# Substitutions in a minibinder against COQ4

The target is ubiquinone biosynthesis protein COQ4 from Lacibacter.

Target sequence: MIQLLKKLRSNILVLLTHTVALPVLKIVRRKKKFPYSMEQLSALPFETVGNELWQLLNAHSIRLLPYYERHDIKHVVLDYPFTDEGEVSLQFFMLANGRVSFPVLATVIYGLVTMPEYYSSFRNAYQRGKEASDLSSLDWFAIMQQPLAEVRYQYSLAK

Starting binder sequence: SELIERARRQLRELFREMDQLDEAESESEVSEEERILVFFLFFFMFFKLILLRIDIIIEEAEQ

A model of the two together, with the target as the first chain:
Amino acid sequence: MIQLLKKLRSNILVLLTHTVALPVLKIVRRKKKFPYSMEQLSALPFETVGNELWQLLNAHSIRLLPYYERHDIKHVVLDYPFTDEGEVSLQFFMLANGRVSFPVLATVIYGLVTMPEYYSSFRNAYQRGKEASDLSSLDWFAIMQQPLAEVRYQYSLAK
Amino acid sequence: SELIERARRQLRELFREMDQLDEAESESEVSEEERILVFFLFFFMFFKLILLRIDIIIEEAEQ
Repeated sequence: MIQLLKKLRSNILVLLTHTVALPVLKIVRRKKKFPYSMEQLSALPFETVGNELWQLLNAHSIRLLPYYERHDIKHVVLDYPFTDEGEVSLQFFMLANGRVSFPVLATVIYGLVTMPEYYSSFRNAYQRGKEASDLSSLDWFAIMQQPLAEVRYQYSLAK
Repeated sequence: SELIERARRQLRELFREMDQLDEAESESEVSEEERILVFFLFFFMFFKLILLRIDIIIEEAEQ
């Protein structure tokens, strides 16, 4: 009974993803093209944002995918891991830094409802976002060749 | 377990989708009608996040 319900739920979610979510994303996706390949990132100098991005993606066996490059760069610059807690903490940071949007709020609410064991981590990320410089002016694609430590210093992201 | 790892991978991908949608919505000339569709997509994604988290919690409890 429970296993059948899990299979049915999974099949419904896959169907809805293909019939509803993907067409909507095609309509709203108008992204600046990321100018680097994985090979080009690997060739950037040690400790640059771009080389650290390559290392992060390679360590998780993740390919650099169109449309998601900016998200993955945020993980590098803000220093949040590709874990459930890290993903939610990243959005607590962004909320405190001034990014008030439905996706940010939805992720924050998800963490508050489902992950009470990480409340201290979320509070720390929120405080860090309040103390950081305003990131809304940051062009995430333009910093690949900059030393990561210098970018973090510029935006008060020490730690 | 394989089920937990699959669910965590799906969650990671879903977080990337939500962030991409946030960036696309802020940068694009989205009409009011398209904004309604984006809102329903958010509800769908949020619901999927909740279900995936429940699956992980249940599977971890059974170990």

Every structure and effect described here is a computed prediction, not a measurement.

1. The D19N/L49I variant is predicted to bind worse than the starting binder, which remains the baseline. In the binder's first helix, D19 forms a salt bridge with target K74 and a hydrogen bond with H71. Neutral N19 gives these up and bonds to target Q91 instead. In the second helix, I49 meets target Y110 as leucine does. The lost charge is a plausible cause, though the binder also shifts position.

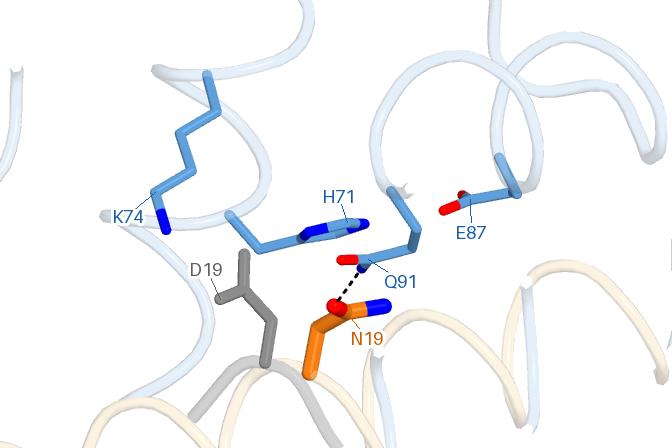
D19N near target H71, K74 and Q91, with the old side chain gray, the new one orange and target residues blue. The close-ups each come from a single predicted structure, whose polar contacts are dashed; a bond that most other predictions lack is treated as absent in the text.

2. F15M with E29I is a probable impairment, and the baseline stands. Binder F15 rests against target E87, T107 and Y110, whereas loop residue E29 has no stable partner. The variant cannot be placed reliably on the target. Flexible methionine may fill the ring's space poorly, but the two effects cannot be separated.

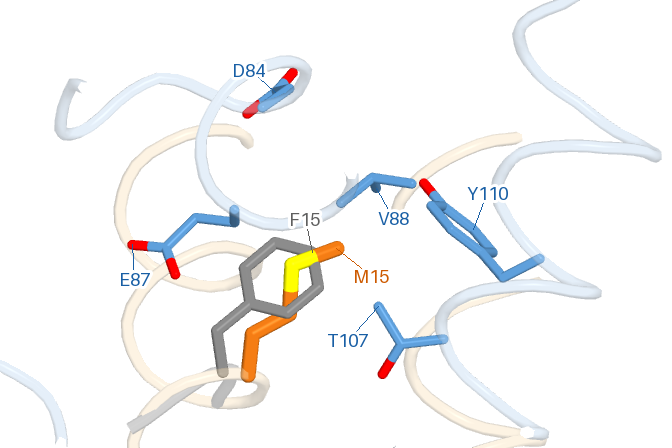
F15M beside target E87, T107 and Y110.

3. The E23I/E59D complex is expected to be less tight than the baseline, and neither substitution is kept. Binder E23 pairs with target R70 and K74, and E59, in the second helix, with target K6. Isoleucine removes a charge and aspartate shortens the reach of another. Either could matter, but the variant's placement is too uncertain to tell.

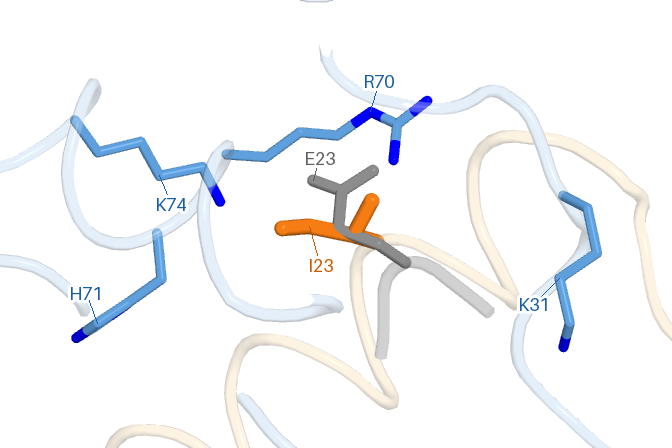
E23I beside target R70 and K74.

4. The Q20F/E27Q mutant looks like a wash in the prediction and is not adopted. Binder Q20 lies against target R29, Y67 and Y68; the phenylalanine leaves Y68 and adds L25 and K26. In the binder's loop, Q27 loses the glutamate's salt bridge with target R70. The binder settles differently, and its gains may offset its losses.

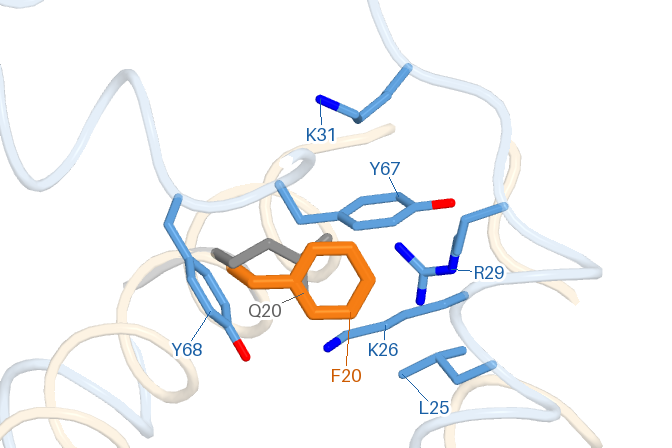
Q20F among target L25, K26, R29, Y67 and Y68.

5. When F44N and K48E are introduced, predicted binding weakens, so the baseline stays. In the binder's second helix, F44 covers target L16, T17 and A21, and K48 lies along target L13. No dependable arrangement emerges for the variant. A small amide and an acid probably suit this largely nonpolar surface poorly.

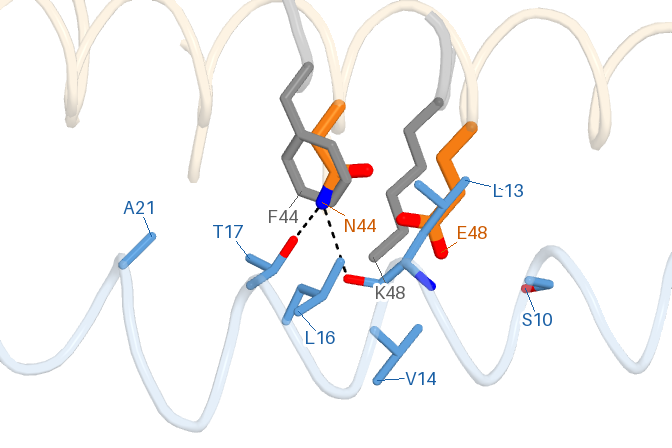
F44N and K48E facing target L13, L16, T17 and A21.

6. The R16Y variant is predicted to bind better and becomes the baseline. In the binder's first helix, R16 lies against target Y68 and H71 and forms a salt bridge with D72. Tyrosine keeps all these neighbors, trading the salt bridge for a hydrogen bond and close packing with D72. The gain belongs to this substitution alone, perhaps because a rigid ring fits the aromatic surroundings while its hydroxyl satisfies the acid.

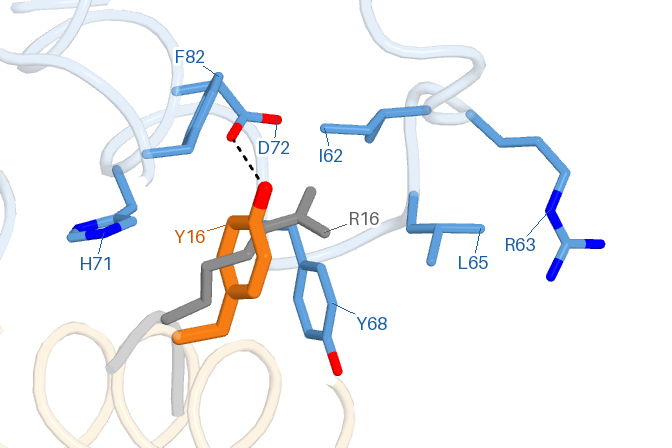
R16Y beside target Y68, H71 and D72.

7. L11H with E23S is a probable large impairment, and both are discarded. Binder L11 only grazes target D84 and Y110, while E23 forms a salt bridge with target R70. The model finds no reliable placement for the variant. This is the second weaker design to remove the acid at position 23, which suggests that it matters, although a polar histidine at 11 could also be responsible.

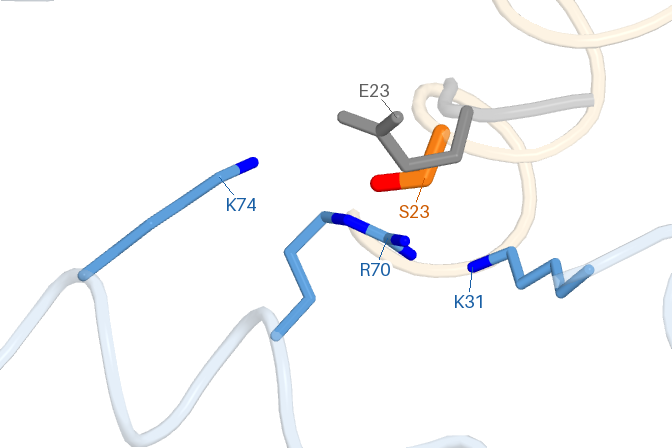
E23S near target R70 and K74.

8. The F39S/R53H complex is computed to be about as tight as the baseline, which is retained. In the binder's second helix, S39 gives up the phenylalanine's contact with target F102. H53 loses the arginine's salt bridges with target D84 and E117, but stays against Y110 and T114 and hydrogen bonds to Y110. The lost contacts appear dispensable or compensated.

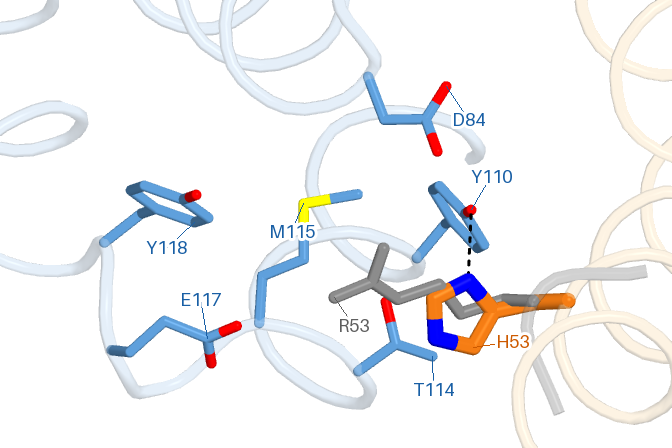
R53H among target D84, Y110, T114 and E117.

9. The S26H/E29D mutant looks like an improvement in the prediction, and both substitutions enter the baseline. At the end of the binder's first helix, S26 scarcely reaches target R99. The larger histidine lies against the target loop at R99 and S101 and hydrogen bonds to R99 and the V100 backbone. Binder D29 has no lasting contact, so H26 is the likelier contributor, though it is not tested alone.

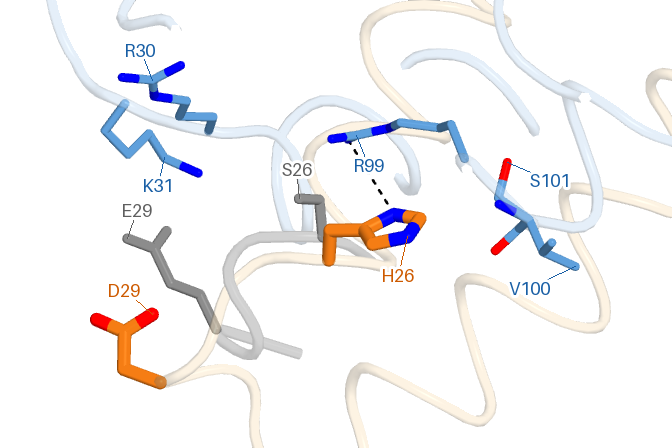
S26H and E29D near target R30, R99, V100 and S101.

10. When Y16R and H26Q are introduced, predicted binding falls sharply, and the baseline is unchanged. Binder R16 regains its salt bridge with target D72, but Q26 only brushes target R99 and S101, losing the histidine's hydrogen bonds. The result agrees with design 6 in favoring tyrosine over arginine, and the weaker hold on the target loop may add to the cost.

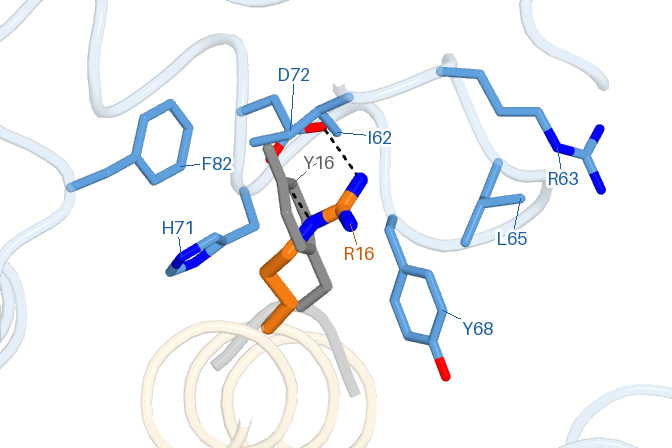
Y16R beside target Y68, H71 and D72.

11. The L11I/K48R variant is predicted to bind better and is carried forward as the baseline. Binder I11, like the leucine, is barely in reach of target D84 and Y110. R48 keeps the lysine's hydrogen bond to target T17 and also lies against L13. Arginine's length may serve both purposes well, but the pairing leaves the credit uncertain.

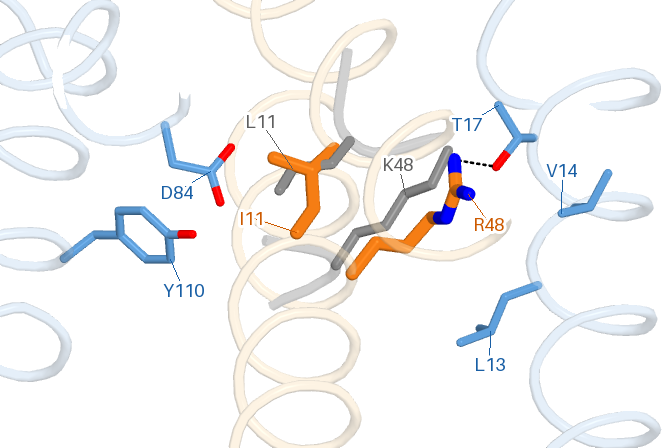
K48R and L11I with target L13, T17, D84 and Y110.

12. I11L with L49M is a probable impairment and is set aside. Binder L11 now rests on target Y110, and M49 touches that ring as L49 does. Elsewhere, binder H26 loses its bond to the target V100 backbone. The contacts at the substituted positions do not explain the decline.

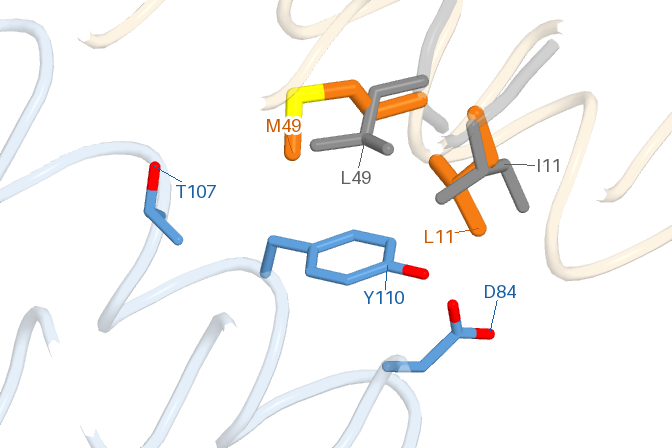
L49M and I11L around target Y110.

13. The D19T/L21Y complex is expected to be far less tight than the baseline, which stands. Threonine removes the charge that pairs binder D19 with target K74, while tyrosine adds bulk where binder L21 meets target L25. The variant has no trustworthy placement. As in design 1, removing the acid at 19 accompanies a decline, but crowding at 21 is also possible.

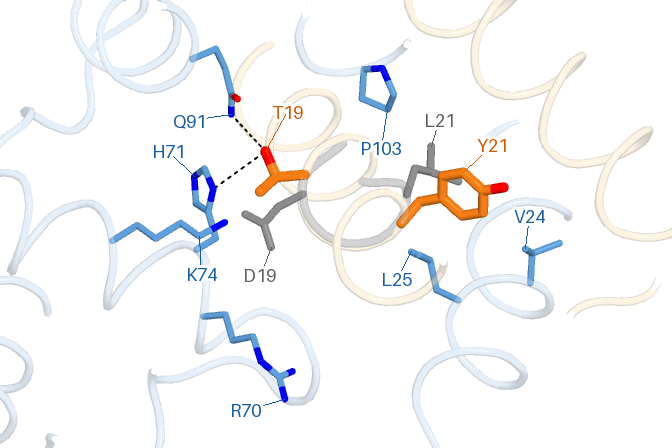
D19T and L21Y near target L25, H71 and K74.

14. The E27D/L49M mutant looks, by prediction, like a wash and is not kept. In the binder's loop, E27 now pairs with target R30; the shorter aspartate loses this salt bridge and just grazes R29. Binder M49 again stays against target Y110. The loop's salt bridge seems to contribute little, and methionine at 49 is not always costly.

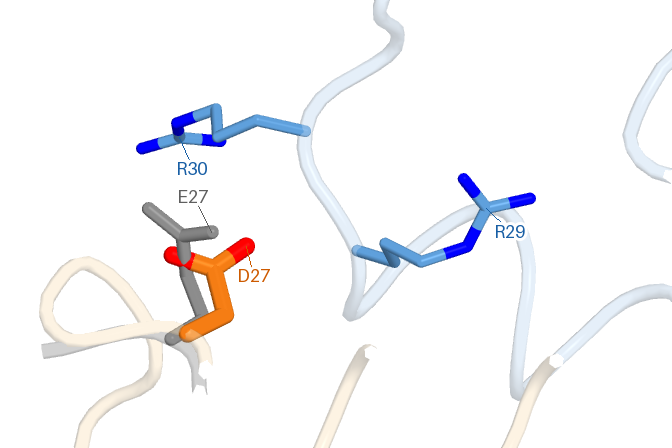
E27D near target R29 and R30.

15. When Q20E is introduced, predicted binding weakens, so the baseline keeps glutamine. Binder Q20 hydrogen bonds to target R29 and lies against L25, Y67 and Y68. Glutamate leaves R29 and L25, gaining a salt bridge with target R70 and hydrogen bonds to the R70 and H71 backbone. It also comes close to target E69. Repulsion between these acids may outweigh the new bonds, which fits the tolerance of uncharged phenylalanine in design 4.

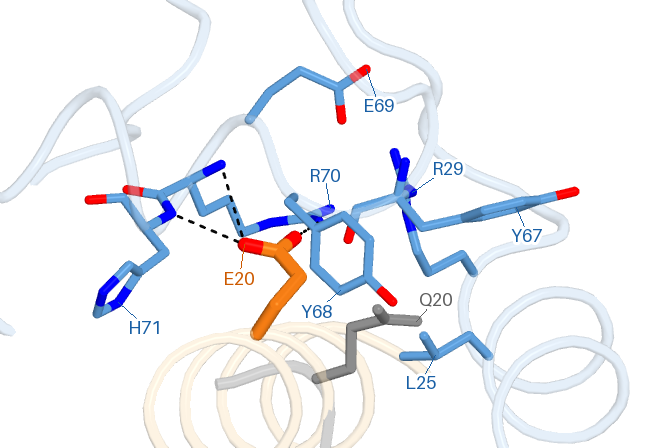
Q20E among target R29, Y67, Y68, E69 and R70.

16. The I11L/E27D variant is predicted to bind about as well as the baseline, which stays in place. Binder L11 settles against target D84, and D27 again loses the salt bridge with target R30. Tolerance of leucine here hints that R48 matters more in design 11. I11L and L49M each pass with little effect beside E27D, so their joint cost in design 12 remains unexplained.

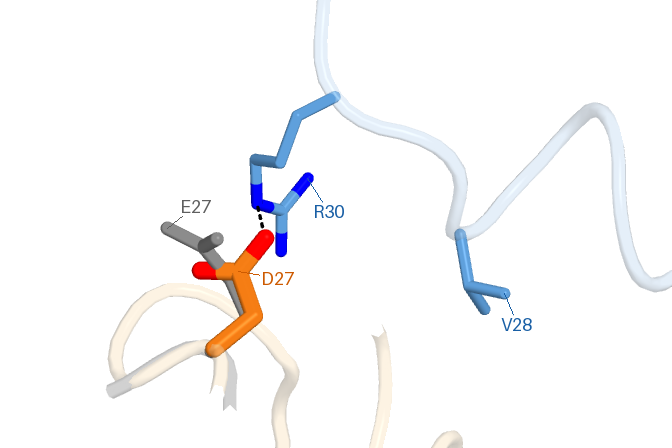
E27D near target V28 and R30.

17. R12V with D22S is a probable large impairment, and neither is retained. Binder R12 hardly reaches target I62, whereas valine contacts target F82 and T83. Binder D22 forms a salt bridge with target R99 and a hydrogen bond with S101, and rests against P103. Serine keeps P103 but offers only a hydrogen bond to R99. The missing charge is a likely cause, though V12 may share the blame.

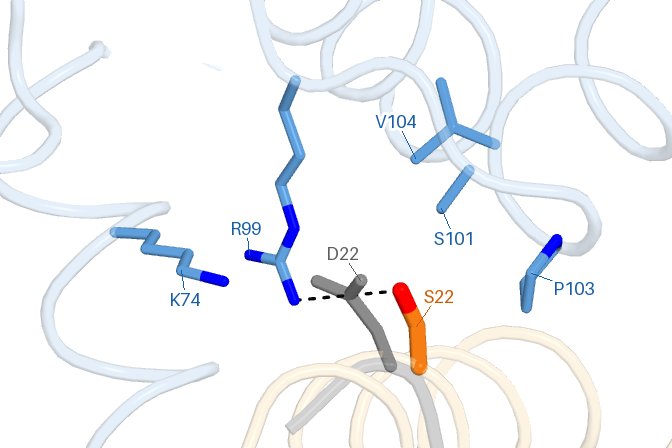
D22S beside target R99, S101 and P103.

18. The D22E/F46M complex is computed to be far less tight than the baseline and is dropped. Binder E22 keeps the salt bridge with target R99 and adds one with R70, but loses the hydrogen bond to S101. In the second helix, M46 touches target A106, as the phenylalanine does, and also I109. Both variants at 22 lose the S101 bond, suggesting that aspartate's length matters as well as its charge, although removing the ring at 46 could also be costly.

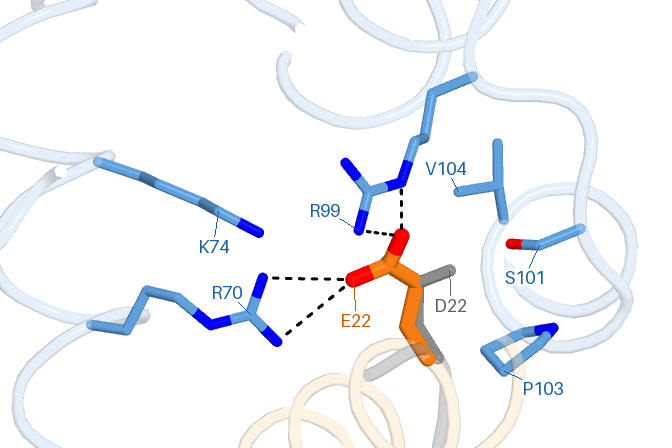
D22E among target R70, R99, S101 and P103.

The best design is the one from step 11. It carries L11I, R16Y, S26H, E29D and K48R, and is predicted to bind far better than the starting binder, with a confidently modelled interface.

Final binder sequence: SELIERARRQIRELFYEMDQLDEAEHESDVSEEERILVFFLFFFMFFRLILLRIDIIIEEAEQ

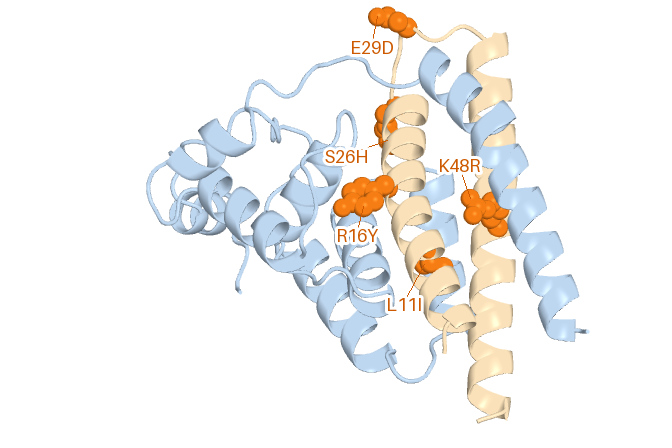
The whole final complex, with the target pale blue, the binder pale orange and side chains that differ from the start shown as orange spheres.

On the binder's first helix, the predictions favor tyrosine at 16 against target Y68, H71 and D72, and neutral glutamine over glutamate at 20, near target E69. These are the only preferences established by single substitutions. Paired substitutions point to histidine at 26 for the target's R99 to S101 loop, aspartate at 22 for R99 and S101, and acids at 19 and 23 facing the target's basic K74, R70 and R99. They also favor keeping F15 against target E87 and T107.

On the second helix, the predictions favor a largely nonpolar face. Binder L41 and F44 cover the target stretch from L13 to L25, while F42, F46 and L49 meet the stretch from F102 to Y110. Arginine at 48 appears to suit target L13 and T17. Binder positions 27, 39 and 53 look more tolerant.

The changes to avoid, on these predictions, are removing the acids at 19, 22 and 23, lengthening the one at 22, placing an acid at 20 or 48, and giving up the rings at 15, 16, 26, 44 or 46. An added salt bridge is no guarantee of tighter predicted binding, and the fit of the side chain often seems to matter more.